The target is the high-potential iron-sulfur protein from Chitinibacteraceae: MPTRRTFLLQTLPAASLAMVLARVVRAEDPLLAESDPDAIKLSYVADASKVDKARHPSYAAGQRCDTCELYNPPANSATGACSLIKGKQVAGAGWCDQYVP

The starting binder is an antibody Fv: VH: EVQLVESGGGLVQPGGSLRLSCAASGFTLGNFPMNWVRQAPGKGLEWVGEIGDEDDDDTTHYAESVKGRFTISRDDSKNSLYLQMNSLKTEDTAVYYCARRFEVYSPDGVPSIKYDPWGQGTTVTVSS VL: DIVMTQTPLSLSVTPGQPASISCKSSQSLLYNGVVTYLNWVLQKPGQSPQRLIYEASKRASGVPDRFSGSGSGTDFTLKISRVEAEDVGVYYCMQTLESLTFGQGTKLEIK

Predicted complex (target, then binder):
């Protein structure tokens, strides 16, 4: 069974495409601040080279939002959507503790 | 490394109850919808149910064959998923797996659905 | 429920030779003209399922390029261009358009 978000897309009338489009982060959407509660929950940093490896021993070189399966940037953008973050962009050079290779 | 480990399986008589656990490591379980899937001996895979992530207020969905008998829950403090199975039937005999669900957005913004990782499974036998 | 039908249910292949598995769904898995919610998973002997193909044709990370998926609508095919010993196991198609359902499985063996 899909989640509520995916399930709603599948069970809504013809307007369900509007919910899919609402998940597409636009280039004008604000960047996720590292101080944002959503960022803190994910241990998000905008620059993966600044990850505190002592606090995050699972971090490895090459782990970045732009190599994460959850990341979807607009064309030619250094920032993009993450499926765990609503209404904000994340830095492609960033990282979080929910990285999916 | 991300990992799911099921436990709590065993032998139980019809009409009995059993609670399965699925412990997650390497990721925060509450950030993802979580699923139970089972496999009867010599048979294929059968979906049992799903619990949504924390943003979905832990909404649950169940296969018709288990509705009213099975309850999925999550304990975020233990990073664990549970399946409470009541009124067990011989047809419930199976290996039970937990699996994480996540979405990947394509350039056109329509989500693709993936299930990964899967646990190793725990065996439930319902027999008189 | 969406019924998934696999053929064949058992397949015995000489190493190095191709294999092909068919999956048919009782209704279209194409969503919004864009995404096809069809996946293939492999369950190796004594192991849990692992993903191979998503969106009918996209290989999951770490899956060798000898695996390919094709098809749309209701008819899908998984192909292995050169079967290797490590490919033995049971292959399932599954749909993620609504409540998960799986094909019956195709057992691949080396002869």
């Amino acid at each position: 069974m899909p989640t509520r978000r995916t399930f709603l897309l599948q069970t809504l009338p013809a307007a369900s495409l509007a919910m899919v489009l609402a998940r597409v982060v636009r280039a004008e959407d604000p960047l996720l601040a590292e101080s944002d509660p959503d960022a803190i929950k994910l241990s998000y940093v905008a620059d993966a080279s600044k990850v505190d490896k002592a606090r995050h021993p699972s971090y490895a070189a090459g782990q970045r939002c732009d190599t994460c399966e959850l990341y979807n940037p607009p064309a030619n953008s250094a920032t993009g959507a993450c499926s765990l973050i609503k209404g904000k962009q994340v830095a492609g050079a960033g990282w979080c503790d929910q990285y999916v290779p | 490394e991300v990992q799911l480990v099921e436990s709590g399986g065993g032998l139980v008589q019809p009409g009995g109850s059993l609670r399965l656990s699925c412990a997650a490591s390497g990721f925060t379980l509450g950030n993802f919808p979580m699923n139970w899937v089972r496999q009867a001996p010599g048979k294929g895979l059968e979906w049992v149910g799903e619990i949504g992530d924390e943003d979905d207020d832990d909404t649950t969905h169940y296969a018709e064959s288990v509705k009213g008998r099975f309850t999925i829950s999550r304990d975020d403090s233990k990073n664990s998923l549970y399946l409470q199975m009541n009124s067990l039937k011989t047809e419930d005999t199976a290996v039970y797996y937990c699996a994480r669900r996540f979405e990947v957005y394509s350039p056109d913004g329509v989500p693709s659905i993936k299930y990964d990782p899967w646990g190793q499974g725990t065996t439930v036998t319902v027999s008189s | 429920d969406i019924v998934m039908t696999q053929t064949p249910l058992s397949l015995s292949v000489t190493p190095g030779q191709p294999a092909s598995i068919s999956c048919k769904s009782s209704q279209s898995l194409l969503y919004n003209g864009v995404v096809t919610y069809l996946n293939w998973v492999l369950q190796k002997p004594g192991q849990s399922p692992q993903r191979l193909i998503y969106e009918a044709s996209k290989r999951a990370s770490g899956v060798p390029d000898r695996f390919s998926g094709s098809g749309s609508g209701t008819d899908f095919t998984l192909k292995i261009s050169r079967v290797e010993a490590e490919d033995v196991g049971v292959y399932y198609c599954m749909q993620t358009l609504e409540s998960l359902t799986f094909g019956q499985g195709t057992k691949l063996e080396i002869k």

Binder residues carry H: or L: for the heavy or light chain, each numbered sequentially, and target residues have no prefix. The site combines a basic N-terminal stretch, including R4 and R5, with loops bearing charged R23 and E69 and hydrophobic L70, L84 and V100. At the start, CDR-H1 meets L70, L84 and Q98, CDR-H3 reaches across R23, E69 and N72, and CDR-L1 rests against L9. All structures and binding effects here are computed by a model that predicts and assesses interfaces, and none is measured.

Each step mutates the reference, meaning the best design so far, and is compared with it.

## Step 1: H:R101E

H:R101E, in CDR-H3, is predicted to improve binding and enters the reference. The arginine hydrogen-bonds to T3, whereas the glutamate forms a salt bridge with R5. An acid plausibly suits this basic stretch better than another positive charge. The pose also shifts, bringing H:H61 against T3 and R4 and separating H:E54 from K41.

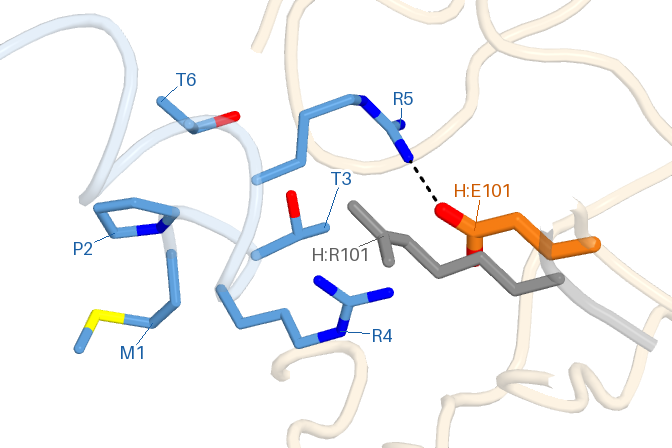
H:R101E is shown near T3, R4 and R5, with the old side chain gray, the new one orange and target residues blue. Each close-up shows one of several predicted models, with close polar atoms joined by dashes; the text follows the consensus of the predictions, so the two can differ.

## Step 2: H:V104T

With H:V104T, computed binding stays about the same, and the reference keeps valine. This CDR-H3 residue lies against L70 and N72, while the similarly sized but polar threonine lies against E69 in a shifted pose. A few contacts disappear elsewhere, without an evident net cost.

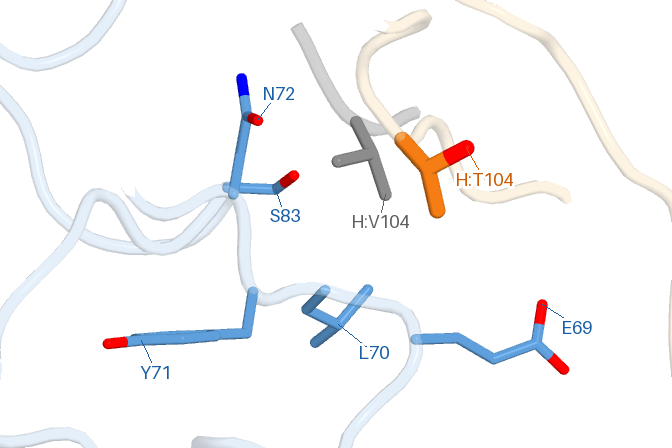
H:V104T is shown with E69, L70 and N72.

## Step 3: H:E54W and H:I113Y

Together, H:E54W and H:I113Y make a better predicted binder, and both are carried forward. In CDR-H2, a glutamate with no stable partner becomes a tryptophan that only grazes K41. In CDR-H3, tyrosine packs against R5, as isoleucine does, and elsewhere H:F32 regains L84. An aromatic ring can interact favorably with arginine, but neither mutation can be credited alone.

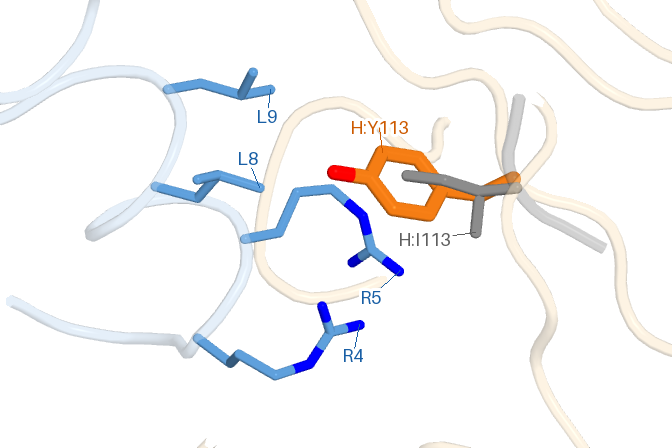
H:I113Y appears beside R4, R5, L8 and L9.

## Step 4: H:R100H and L:Y31F

The predicted effect of H:R100H with L:Y31F is strongly negative, so neither is kept. In the reference, H:R100 of CDR-H3 just brushes V100, while L:Y31 of CDR-L1 packs against L9 and hydrogen-bonds to its backbone. Phenylalanine lacks the hydroxyl for that bond. However, the model cannot place this variant reliably, so the cause remains uncertain.

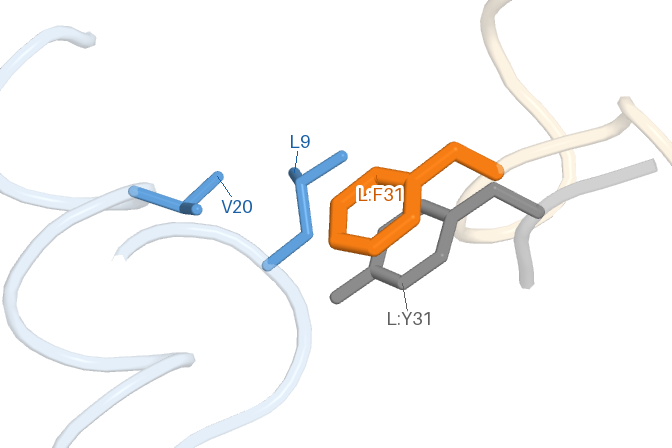
L:Y31F is overlaid on the earlier design's pose, with L9 and V20.

## Step 5: H:E103I and L:T96Q

H:E103I and L:T96Q leave computed binding essentially level, and the reference stands. Isoleucine gives up the salt bridges from CDR-H3 to R4 and R23 but retains the backbone hydrogen bond to S83. In CDR-L3, glutamine likewise preserves the backbone bond to R5, although the pose shifts. The charge of H:E103 thus appears dispensable in this setting.

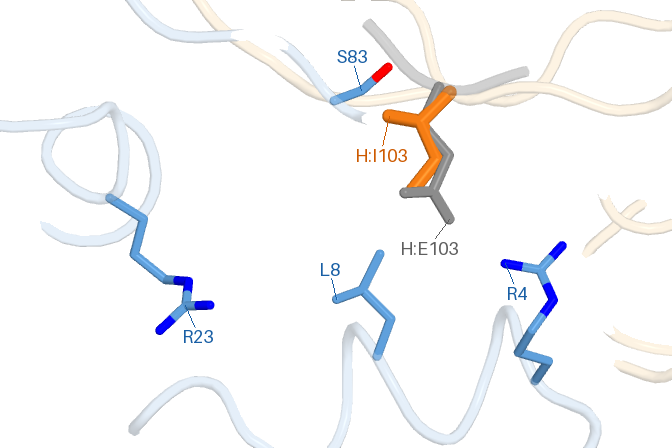
H:E103I is drawn with R4, R23 and S83.

## Step 6: H:E103P and L:S99G

A variant carrying H:E103P and L:S99G is far less likely to bind, by the model, and is discarded. No dependable pose emerges. Proline removes the charge that pairs with R4 and R23, but so does isoleucine, so its constraint on the backbone near S83 is a likelier problem. Glycine may also loosen CDR-L3, where serine lightly touches P2, T3 and T6.

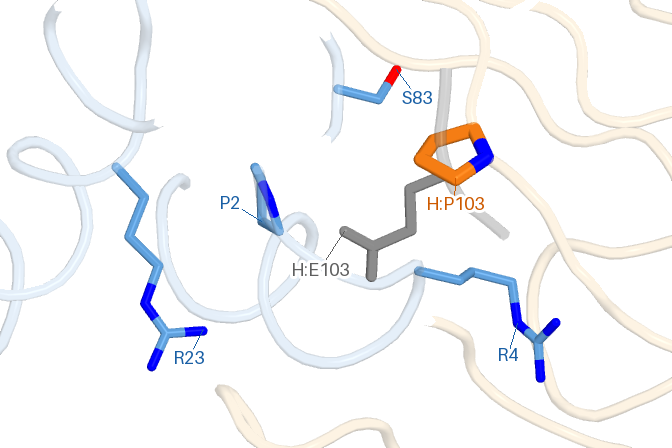
H:E103P is shown alongside R4, R23 and S83.

## Step 7: H:N31L and L:T96S

For H:N31L with L:T96S, the predicted effect is neutral, and the reference is unchanged. In CDR-H1, leucine loses asparagine's hydrogen bond to Q98, still packs against that residue and adds L84. The hydrophobic contact may offset the polar one. Serine maintains the backbone bond to R5.

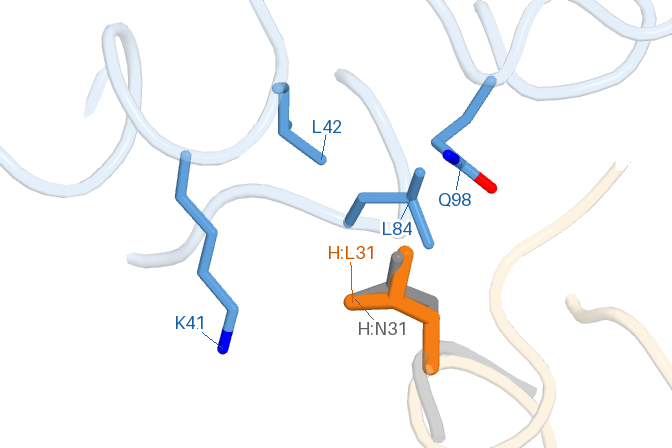
H:N31L appears with K41, L42, L84 and Q98.

## Step 8: H:N31W and H:P33V

With H:N31W and H:P33V, both in CDR-H1, computed binding goes up sharply, giving a new reference. Where asparagine reaches only Q98, tryptophan spreads across K41, L42, L84 and Q98. Its broad ring plausibly suits the leucines and the aliphatic parts of their polar neighbors. Valine makes no lasting contact, whereas proline rests against R4.

The pose shifts too, pairing H:D53 with R23 and setting H:W54 against L84 and K86. Removing proline may help that rearrangement, so the gain belongs to the pair.

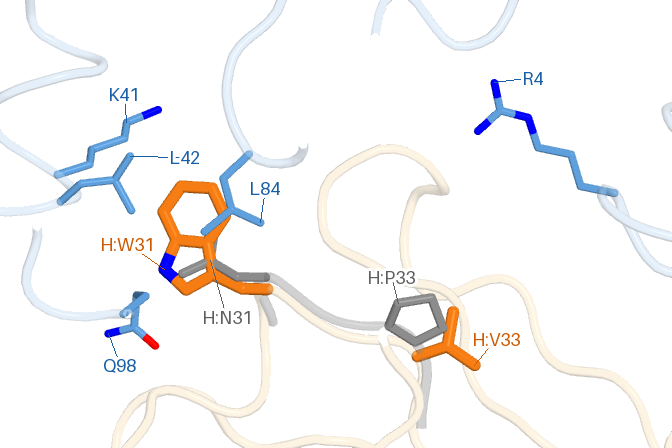
H:N31W and H:P33V are shown with R4, K41, L42, L84 and Q98.

## Step 9: H:F32L and H:E103R

H:F32L with H:E103R is predicted to impair binding severely, and the reference stays. The smaller leucine in CDR-H1 loses the packing against L70 and only skims L84. Arginine replaces a salt bridge to R23 with a positive charge close to R4 and R23. In the shifted pose, H:E101 also parts from R5. Repulsion could explain why arginine fares worse than isoleucine here, though the lost ring may contribute.

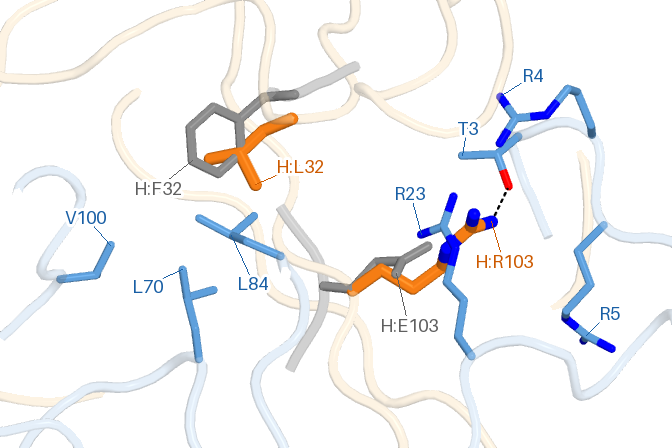
H:E103R and H:F32L are drawn with R4, R23, L70 and L84.

## Step 10: H:Y105D and H:P107E

The CDR-H3 mutations H:Y105D and H:P107E give a poorer predicted binder and are dropped. Tyrosine lies against R23 and N72, while aspartate contacts only N72, adding a hydrogen bond there. Glutamate loses proline's faint contact with N72. Neither acid forms a salt bridge, which suggests that negative charge needs a well-placed partner to be useful.

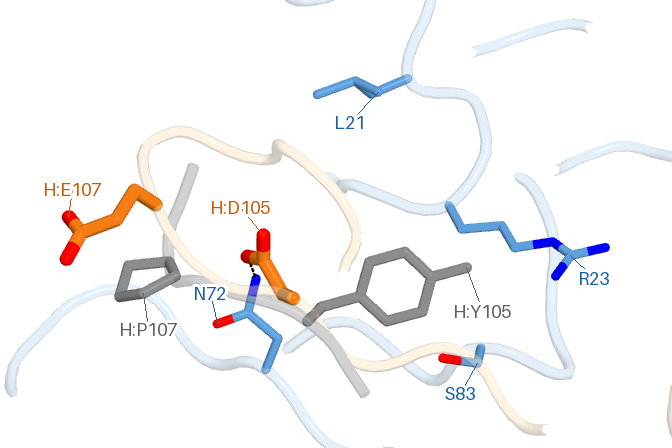
H:Y105D and H:P107E appear with L21, R23 and N72.

## Step 11: H:D56F and H:F102Y

With H:D56F and H:F102Y, the design is about as likely to bind, by the model, and neither is adopted. In CDR-H2, aspartate scarcely reaches R4, whereas phenylalanine packs against T3, R4 and F7. In CDR-H3, tyrosine preserves the packing against E69, L70 and V100 and adds a hydrogen bond to E69. Losses elsewhere, including H:Y105 against R23, may cancel these gains.

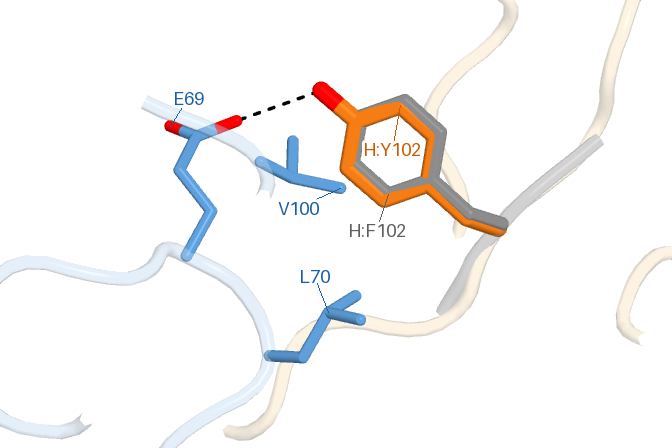
H:F102Y is shown with E69, L70 and V100.

## Step 12: H:W31N and H:W54E

H:W31N and H:W54E restore the starting residues, and computed binding goes down steeply. Packing across K41, L42, L84, K86 and Q98 gives way to a hydrogen bond from asparagine to Q98 and a salt bridge from glutamate to K41, and the pose moves. This patch appears to prefer broad aromatic cover, although the individual contributions are unresolved. The reference keeps both tryptophans.

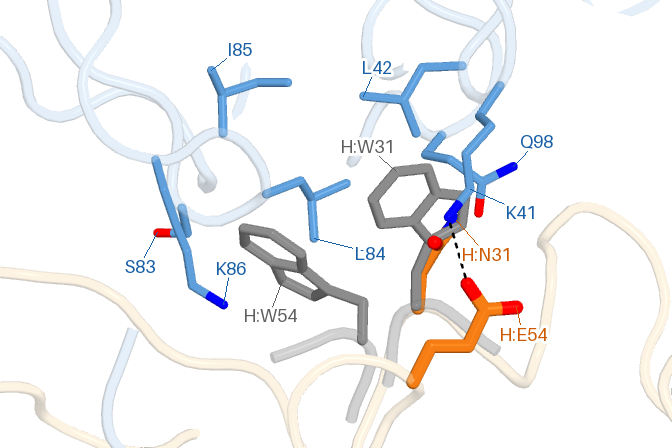
H:W31N and H:W54E are drawn with K41, L42, L84, K86 and Q98.

## Step 13: H:D108E and H:Y115K

H:D108E and H:Y115K, in CDR-H3, have a negative predicted effect and are not retained. The longer acid merely trades a glancing contact with A18 for one with L21. Lysine loses tyrosine's hydrogen bond to R5 and finds no steady replacement, making it the more plausible cause.

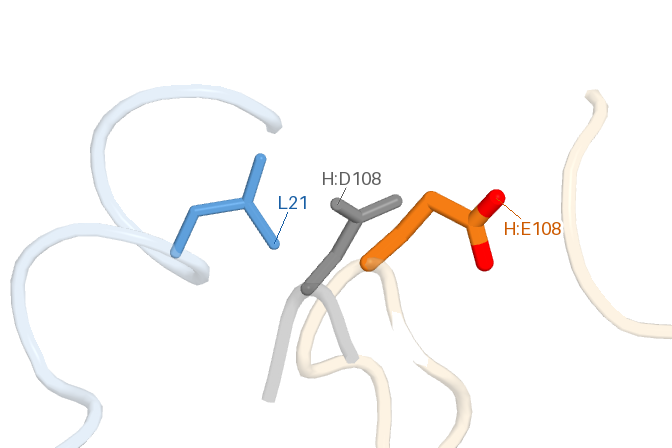
H:D108E is shown near L21.

## Step 14: H:Y113F

H:Y113F gives a comparable predicted binder, so tyrosine stays. Either ring packs against R5, suggesting that the hydroxyl adds little. Contacts with A14 and L21 lapse elsewhere, while CDR-H2 gains others with R4, R23 and K86.

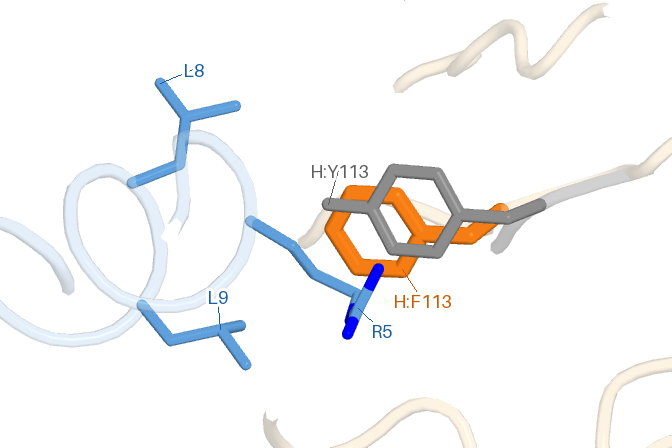
H:Y113F appears beside R5, L8 and L9.

## Step 15: L:T96D

Computed binding hardly moves with L:T96D, and the reference holds. Aspartate makes the same backbone hydrogen bond to R5 as threonine, glutamine and serine, without forming a salt bridge. A contact through the main chain would explain this tolerance. New contacts from L:L97 and L:E98 to Q10 bring no clear benefit.

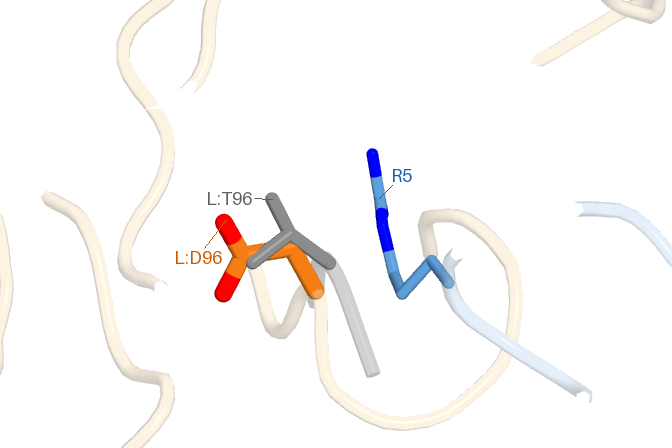
L:T96D is drawn with R5.

## Step 16: H:K114D and L:L100H

Combining H:K114D with L:L100H produces a much poorer predicted binder, which is set aside. The charge reversal in CDR-H3 removes the salt bridge to E69 and leaves aspartate without a stable partner. In CDR-L3, histidine packs against and hydrogen-bonds to R5, which leucine hardly reaches. The lost bridge and shifted pose probably outweigh this, though histidine is not tested alone.

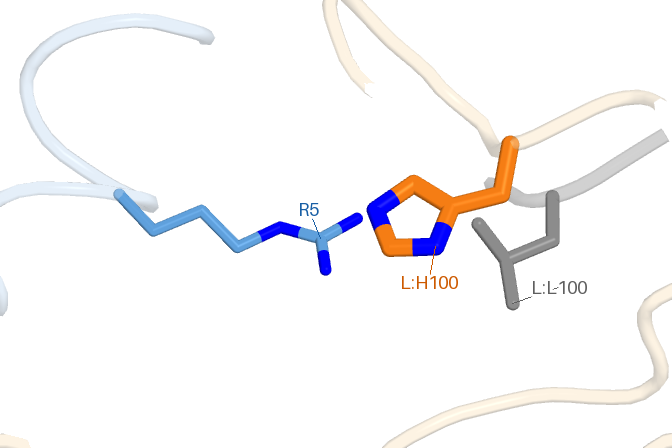
L:L100H is shown beside R5.

## Step 17: H:F27H and H:Y115R

H:F27H with H:Y115R is predicted to impair binding, leaving the reference in place. In CDR-H1, phenylalanine and histidine both make only marginal contact with Q98. Arginine replaces the hydrogen bond to R5 with a nearby like charge. Together with the lysine variant, this suggests that a basic side chain is a poor substitute for H:Y115.

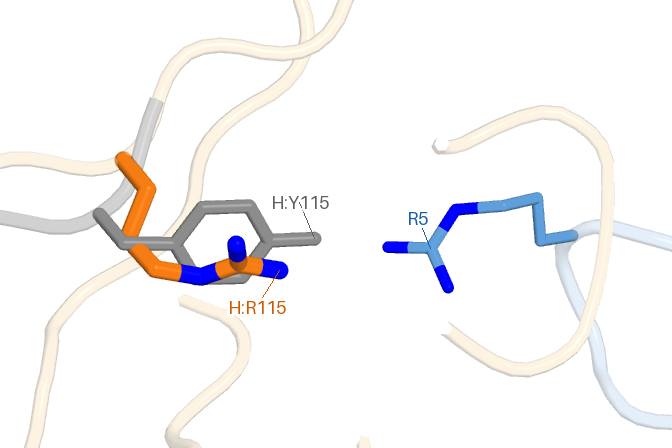
H:Y115R appears next to R5.

## The resulting design

The best design overall comes from step 8 and carries H:N31W, H:P33V, H:E54W, H:R101E and H:I113Y. It is a far better predicted binder than the start, with a moderately confident modelled interface.

Its sequence is: VH: EVQLVESGGGLVQPGGSLRLSCAASGFTLGWFVMNWVRQAPGKGLEWVGEIGDWDDDDTTHYAESVKGRFTISRDDSKNSLYLQMNSLKTEDTAVYYCAREFEVYSPDGVPSYKYDPWGQGTTVTVSS VL: DIVMTQTPLSLSVTPGQPASISCKSSQSLLYNGVVTYLNWVLQKPGQSPQRLIYEASKRASGVPDRFSGSGSGTDFTLKISRVEAEDVGVYYCMQTLESLTFGQGTKLEIK

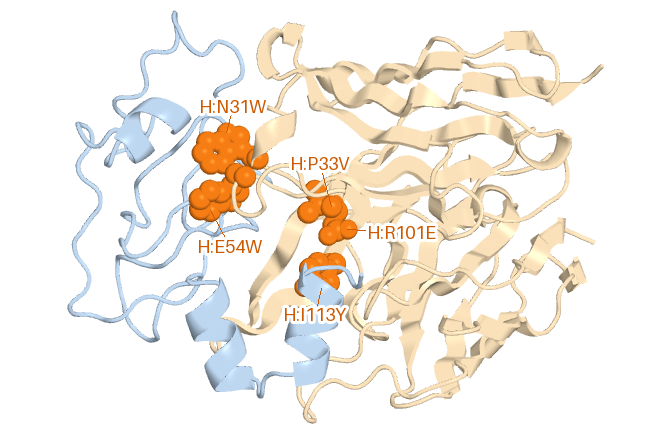
The whole final complex shows the target in pale blue, the binder in pale orange and side chains that differ from the start as orange spheres.

## What the target wants

The predictions favor large aromatic side chains over the patch around L84, supplied by H:W31 and H:W54 together. H:F32 and H:F102 cover L70, and H:Y105 lies against R23 and N72. Variants that shrink H:F32 or H:Y105 fare worse, although each carries another mutation.

They also favor locally matched charges: an acid at H:101 for R5 and a base at H:114 for E69. Around R5, H:113 accepts either tyrosine or phenylalanine, H:Y115 supplies a hydrogen bond, and L:96 tolerates several polar side chains.

Judging from paired mutations, the model disfavors positive charge at H:103 or H:115, proline at H:103 and an acid at H:114, as well as H:R100H combined with L:Y31F. Extra contacts alone do not reliably raise predicted binding, so the predictions favor preserving the aromatic cover and the charge pairing at R5 and E69 first.